# Nanobody design against Cmr5

The target is the CRISPR type III-B/RAMP module-associated protein Cmr5 from a Candidatus Bathyarchaeota archaeon.

Target sequence: MSLKKMEKSGNSKFVDPRLLSNVFQHILSRRFADAERSIDELEVKIRERGYSEFASGFICALKGIVLMYRAGEQDTFISKLDLNNASMLKRYYREFLEHSKNKLHADYDCGYFSALAEFVHFALKNVDKKG

Starting nanobody (both chains are numbered sequentially): QVQLVESGGGLVQSGDSLRLSCTASGRDIDFLFMGWYRQAPGKRRELVADIGLMILEEYADSVKGRFTISRDNTKDTVYLQMNSLKPEDTAVYYCNALDIDDDRNYWGKGTQVTVSS

Structure prediction before any mutation:
């Protein structure tokens, strides 16, 4: 089930935008303990609405982003992502968006790529504010 | 090529509500970063609200808690619900789209919102 279908079915927003924005802000500020707490809060609220593979993938991606930045691994796409390069961020956004909408992907993968797309979008907006 | 058509503007009294609509054609809005800007006479165009793929929203401080942006991808439409309108909200409201594939900004013609005291 894509995020688009969840919204169309009359459900309110999949997740509170303020809560998601806080997660990304903590990640970009390298406040990883705060980011993890915010992800836990988000997970609780999502699970109150019932289990879905989309939600599981979405949460997994958020936790993965924090883990990759916290660990400082040099070979991940996250470690190579230039958060000040708008053209690069737009290319990643297009790729993640396409994967998140691919009807041949399992719902888990659609959720995973949706969260990555949202992260890159948030990062892109920060570049636009500085430019 | 993307074309944007705004509607829903008008003359209202302080405290009233309006809902603006922006319908995109020539492109599936799933590939568009979309938002609302406004420009009052003699002032610079300013961001009012924008919306990401499905979740993230950003608002100008002056409209937080009063305005809500939303999207309906099945209609290729973005909405701006404006509640508790004030005379300071008087402006031409413009729909904006950034197409991720060609990096071009597209603007609608705008819709006038006038709030009398």
């Amino acid at each position: 089930m894509s995020l688009k279908k969840m919204e169309k079915s009359g459900n309110s927003k999949f997740v509170d935008p303020r809560l998601l924005s806080n997660v990304f802000q903590h990640i970009l500020s390298r406040r990883f303990a705060d980011a993890e707490r915010s992800i836990d809060e988000l997970e609780v609220k999502i699970r109150e609405r019932g289990y879905s593979e989309f939600a599981s993938g979405f949460i997994c991606a958020l936790k993965g982003i924090v883990l990759m930045y916290r660990a400082g691994e040099q070979d991940t796409f996250i470690s190579k992502l230039d958060l000040n390069n708008a053209s690069m961020l737009k290319r990643y956004y297009r790729e993640f968006l396409e994967h998140s909408k691919n009807k041949l992907h399992a719902d888990y993968d659609c959720g995973y790529f949706s969260a990555l797309a949202e992260f890159v979008h948030f990062a892109l907006k920060n570049v636009d504010k500085k430019g | 090529q993307v074309q944007l058509v705004e509607s829903g503007g008008g003359l209202v009294q302080s405290g009233d509500s309006l809902r603006l609509s922006c319908t995109a054609s020539g492109r599936d809005i799933d590939f568009l970063f979309m938002g609302w800007y406004r420009q009052a006479p003699g002032k610079r165009r300013e961001l009012v609200a924008d919306i990401g793929l499905m979740i993230l929203e950003e608002y100008a401080d002056s409209v937080k808690g009063r305005f809500t942006i939303s999207r309906d991808n099945t209609k290729d439409t973005v909405y701006l619900q404006m509640n508790s309108l004030k005379p300071e909200d008087t402006a031409v409201y413009y729909c904006n789209a950034l197409d991720i594939d060609d990096d071009r900004n597209y603007w609608g013609k705008g819709t006038q919102v006038t709030v009398s005291s």

All structures and binding effects here are computed predictions, not measurements.

## 1. F31L

F31, in the binder's CDR1, rests against target L97. F31L: no predicted change in binding. Leucine only grazes L97, and binder D30 slips off target K101, which suggests that these contacts contribute little. The starting design remains the parent.

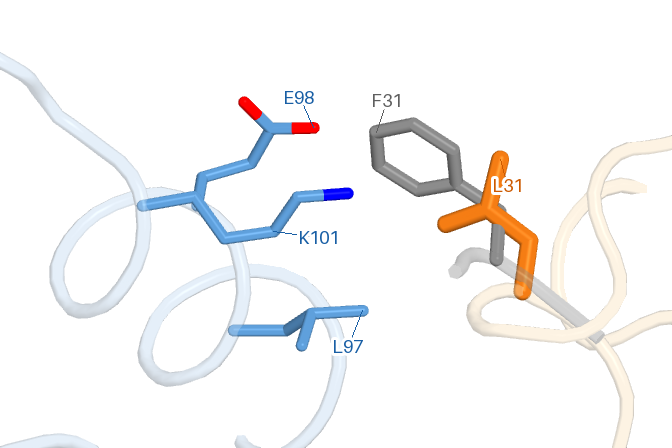
F31L near target L97, E98 and K101, with the old side chain gray, the new one orange and target residues blue. Only one of the repeated predictions is pictured each time, with dashes for its possible hydrogen bonds; a bond that most other predictions lack is treated as absent in the text.

## 2. L53H

L53, in CDR2, lies against target Y93 and L97. The predicted outcome of L53H is a more stable complex. Histidine hydrogen-bonds to Y93, reaches target L3, S114, A117 and E118, and makes a backbone hydrogen bond to E118. A compact polar ring probably suits this partly polar patch better than leucine. This design becomes the parent.

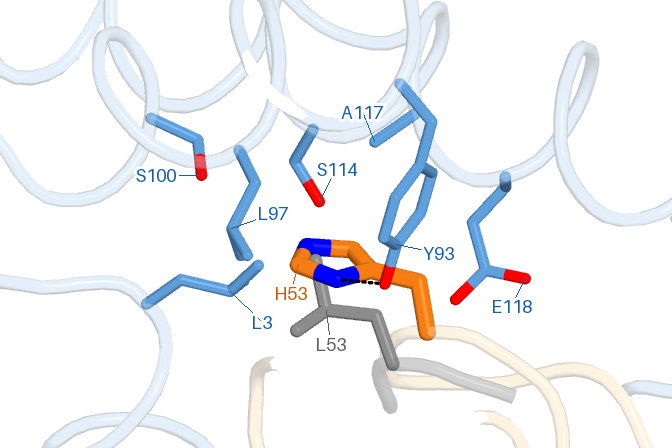
L53H with target Y93, L97, S114 and E118.

## 3. D28T and I100T

D28 in CDR1 forms a salt bridge with target K101, and I100 in CDR3 contacts target Y93 and R94. With both mutations, predicted affinity stays at the parent's level. T28 finds no stable partner, and T100 keeps only Y93. The lost contacts may be dispensable, or offset by new ones such as a hydrogen bond from binder H53 to target S114. Neither mutation is kept.

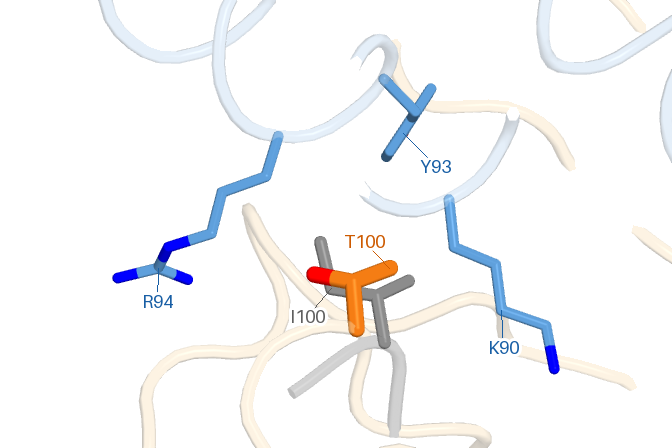
I100T with target K90, Y93 and R94.

## 4. I55V

I55, in CDR2, sits among target F14, V15, P17, L20 and F58, and its backbone hydrogen-bonds to target E118. Predicted binding with I55V holds. Valine retains V15, P17, L20 and the backbone bond, while binder M54 picks up target F58. The shorter branched side chain seems sufficient for this hydrophobic patch. The parent is unchanged.

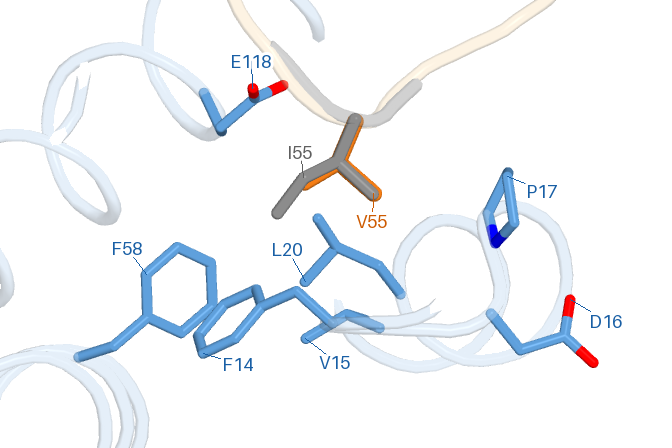
I55V among target F14, V15, P17, L20 and F58.

## 5. G52N and L56F

In CDR2, G52 lightly brushes target E118 and H121. L56 nestles among target L20, S21, F24 and F122, with a backbone hydrogen bond to E118. With both mutations included, the binder is expected to underperform the parent. No reliable bound structure emerges. Each mutation adds bulk where the loop meets the target, so crowding is plausible, but either could be responsible. Both are dropped.

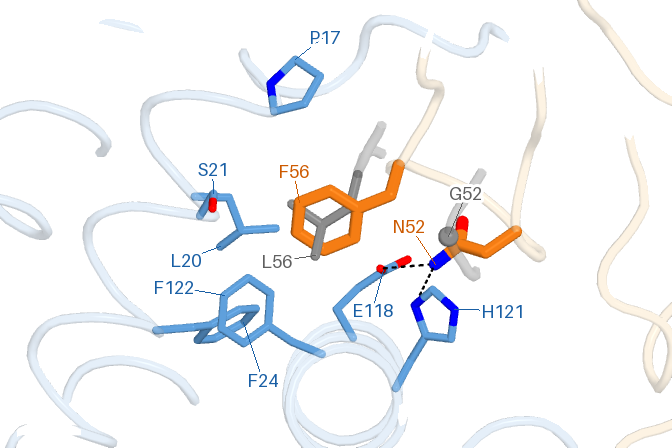
G52N and L56F with target L20, F24, E118, H121 and F122.

## 6. D103G

D103, in CDR3, forms a salt bridge with target K90. D103G moves predicted binding downward, and the binder's placement becomes uncertain. Glycine offers no side chain for polar contacts and may loosen the loop, though neither explanation can be checked without a dependable structure. D103 stays.

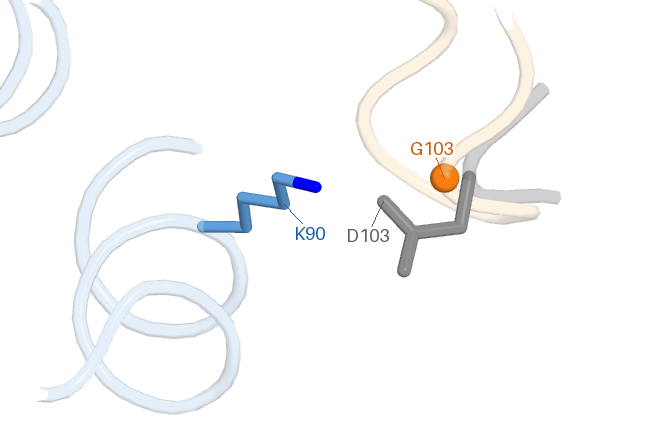
D103G beside target K90.

## 7. I55V and L98D

Binder I55 occupies the hydrophobic patch around target V15, P17 and L20, while L98 in CDR3 makes only glancing contact with target K90. I55V with L98D: a better binder, by prediction.

V55 behaves as in design 4. D98 forms a salt bridge with K90 despite the like charge of nearby target D128, and the backbone of binder D102 also hydrogen-bonds to K90. Binder D28 loses its bridge to target K101. Since I55V alone is neutral on the same parent, the gain probably comes from placing an acid beside the lysine. Both mutations enter the new parent.

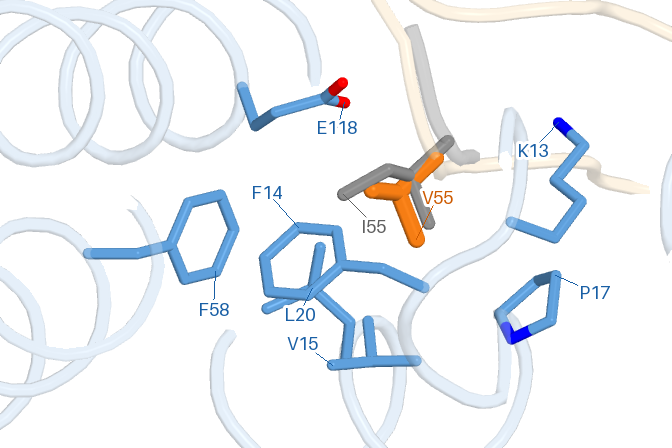
I55V with target V15, P17, L20 and E118.

## 8. E58M

Binder E58, in CDR2, forms a salt bridge with target K129. The predicted outcome of E58M is a far more stable complex. Methionine gives up the bridge and lies against target F122 and K125. Binder F33 also gains contact with K125, and binder D50 and H53 gain hydrogen bonds to target H121 and Y93, respectively.

A flexible nonpolar chain can cover both an aromatic ring and the hydrocarbon stem of a lysine, which is probably worth more than a surface ion pair. This design becomes the parent.

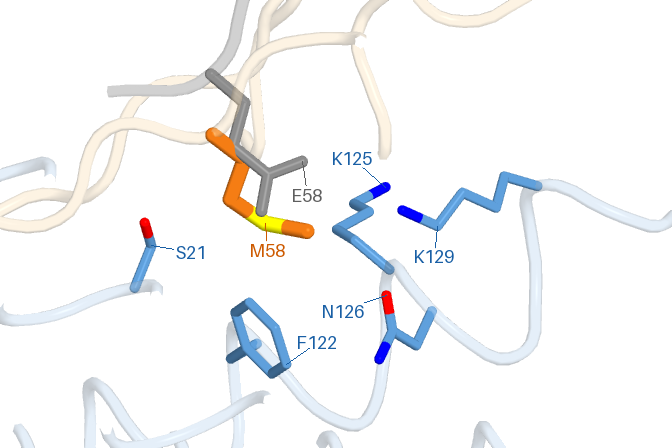
E58M with target F122, K125 and K129.

## 9. D101E

D101, in CDR3, just skims target R94. With D101E, the parent's predicted affinity is retained. The longer acid still hardly reaches R94, so it appears to add little. Elsewhere, binder H53 loses target Y93 while binder D30 gains a salt bridge to target K101. The mutation is not kept.

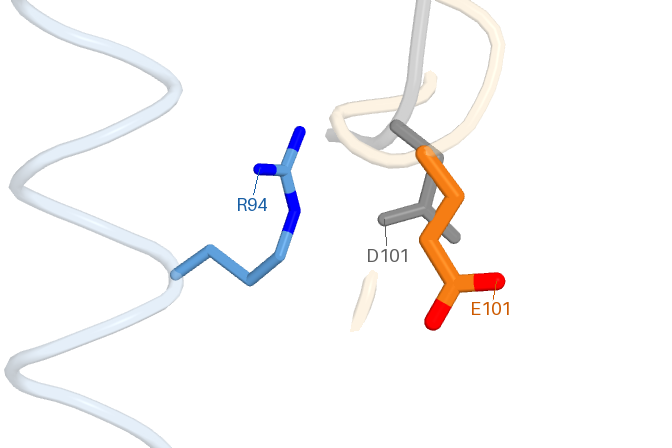
D101E near target R94.

## 10. D103Q

In the current parent, binder D103 hydrogen-bonds to target S87. Predicted binding with D103Q holds steady. Glutamine makes the same bond, suggesting that the negative charge is unnecessary in this parent, where binder D98 pairs with target K90. The parent keeps D103.

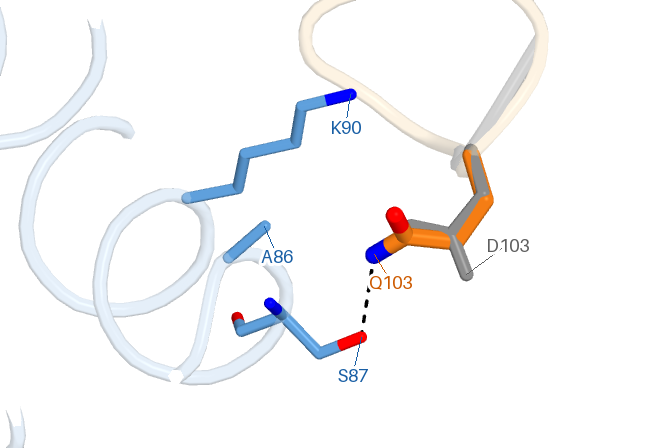
D103Q with target A86, S87 and K90.

## 11. D103H

Binder D103, hydrogen-bonded to target S87, is now replaced by histidine. With D103H, the binder is expected to track the parent closely. The ring preserves the bond and also leans on S87. Together with the glycine and glutamine results, this suggests that a polar side chain is useful here but its identity matters little. The parent is unchanged.

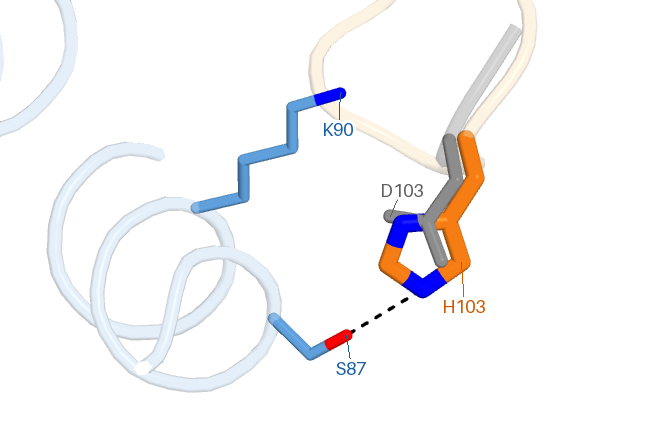
D103H with target S87 and K90.

## 12. H53R and E57K

In CDR2, H53 rests on and hydrogen-bonds to target Y93, while E57 forms a salt bridge with target K13 and touches target P17. H53R with E57K sends predicted binding downward.

R53 leaves Y93 for target L97 and K101, putting like charges close together. K57 keeps P17 but loses the bridge. Both mutations bring positive charge toward target lysines, a likely penalty that cannot be assigned to either alone. Both are dropped.

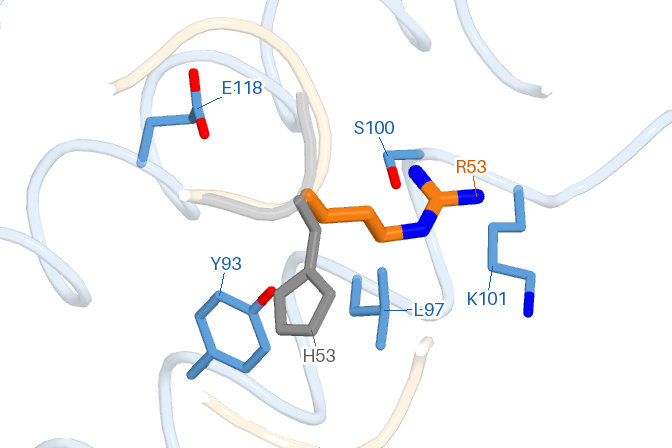
H53R with target Y93, L97 and K101.

## 13. M58S

Binder M58 covers target F122 and K125. M58S: a worse binder, as modelled. Serine hydrogen-bonds to K125 but no longer reaches F122. The contacts that binder F33, D50 and H53 gained in design 8 also disappear. A small polar group apparently cannot replace methionine's nonpolar surface, and M58 stays.

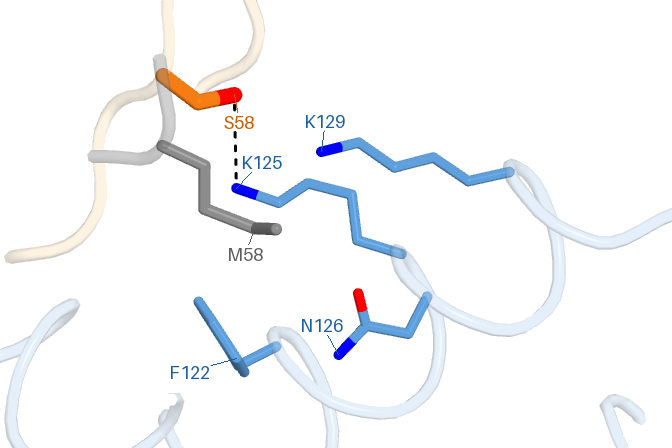
M58S with target F122 and K125.

## 14. M58R

Arginine is the next replacement for binder M58, which spans target F122 and K125. M58R is predicted to destabilize the complex. Arginine lies along K125 but misses F122, and the hydrogen bonds to target H121 and Y93 are again lost. Length alone seems insufficient, and a positive tip may be unwelcome near target K125 and K129. The parent keeps M58.

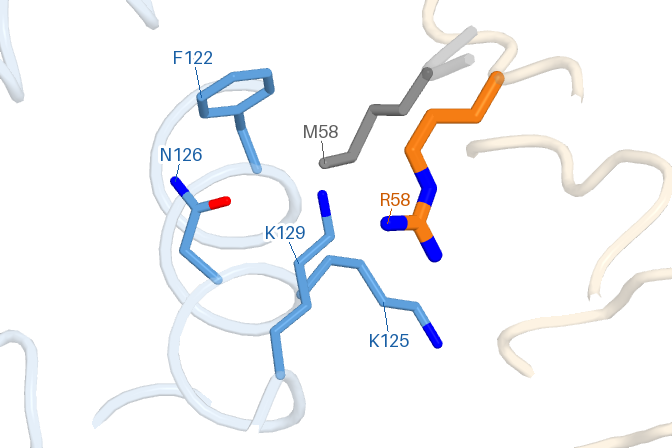
M58R with target F122, K125 and K129.

## 15. F33Y

F33, in CDR1, is surrounded by target K90, Y93, H121, L124 and K125. With F33Y, predicted affinity falls far below the parent's, and no trustworthy bound arrangement is found. Tyrosine adds only a hydroxyl, so the site may lack either room or a hydrogen-bond partner for it. F33 stays.

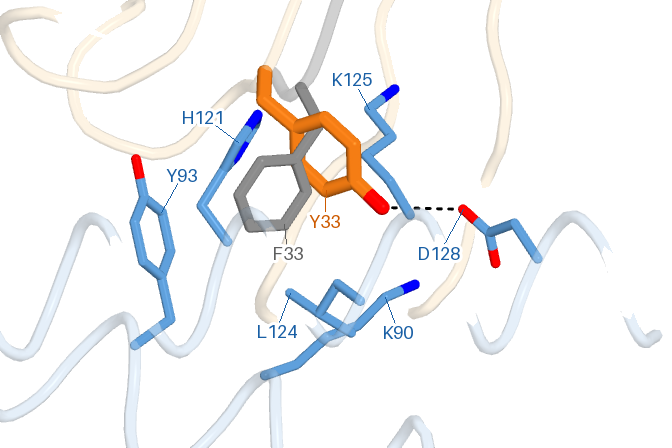
F33Y among target K90, Y93, H121, L124 and K125.

## 16. M58D

Binder M58, lying on target F122 and K125, is changed to aspartate. Predicted binding with M58D worsens sharply. Aspartate forms a salt bridge with K125, but contact with F122 is lost, as are the supporting contacts of binder F33, D50 and H53. As with the original glutamate, an ion pair seems a poor substitute for nonpolar coverage. The mutation is dropped.

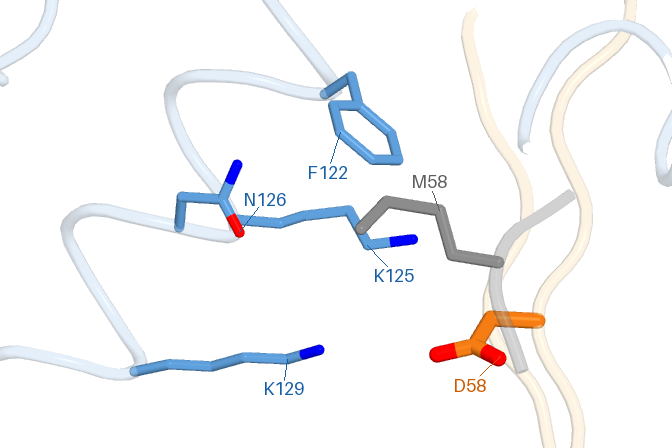
M58D with target F122, K125 and K129.

## Final design and what the predictions favor

The best overall is design 8, carrying L53H, I55V, E58M and L98D. It is predicted to bind far better than the starting nanobody, with a confidently modelled interface.

Final sequence: QVQLVESGGGLVQSGDSLRLSCTASGRDIDFLFMGWYRQAPGKRRELVADIGHMVLEMYADSVKGRFTISRDNTKDTVYLQMNSLKPEDTAVYYCNADDIDDDRNYWGKGTQVTVSS

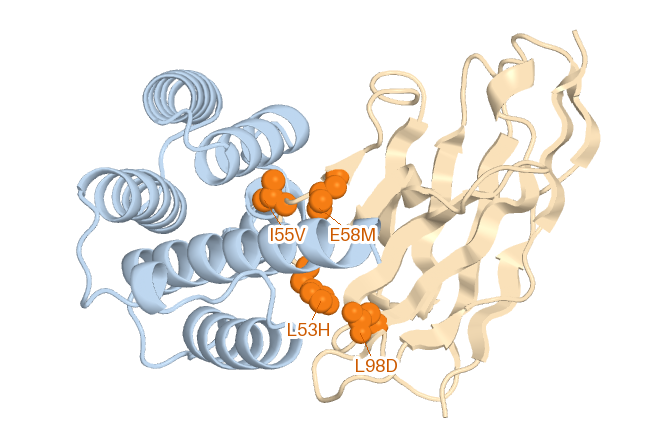
The final complex, with the target pale blue, the binder pale orange and side chains that differ from the start as orange spheres.

The predictions favor a largely hydrophobic CDR2 laid against the target's helices. Binder position 58 does best with methionine, the only residue tried there that covers both target F122 and K125. Valine or isoleucine at 55 suits the patch around target V15, P17 and L20, and binder L56 sits beside target F24 and F122. The backbones of both 55 and 56 hydrogen-bond to target E118. In CDR1, phenylalanine is favored at 33, between target Y93, H121 and L124.

Polar groups complete the modelled interface. Histidine is favored at binder 53, beside target Y93, and aspartate at 98, where it pairs with target K90 and K125. Binder D50 bonds to target H121, and binder E57 pairs with target K13. Position 103 accepts aspartate, glutamine or histidine facing target S87, while the substitutions tried at 28, 31, 100 and 101 make little difference.

The predictions argue against tyrosine at binder 33, polar or charged residues at 58 and glycine at 103. They also disfavor added bulk at 52 and 56 together, and positive charge at 53 and 57 together.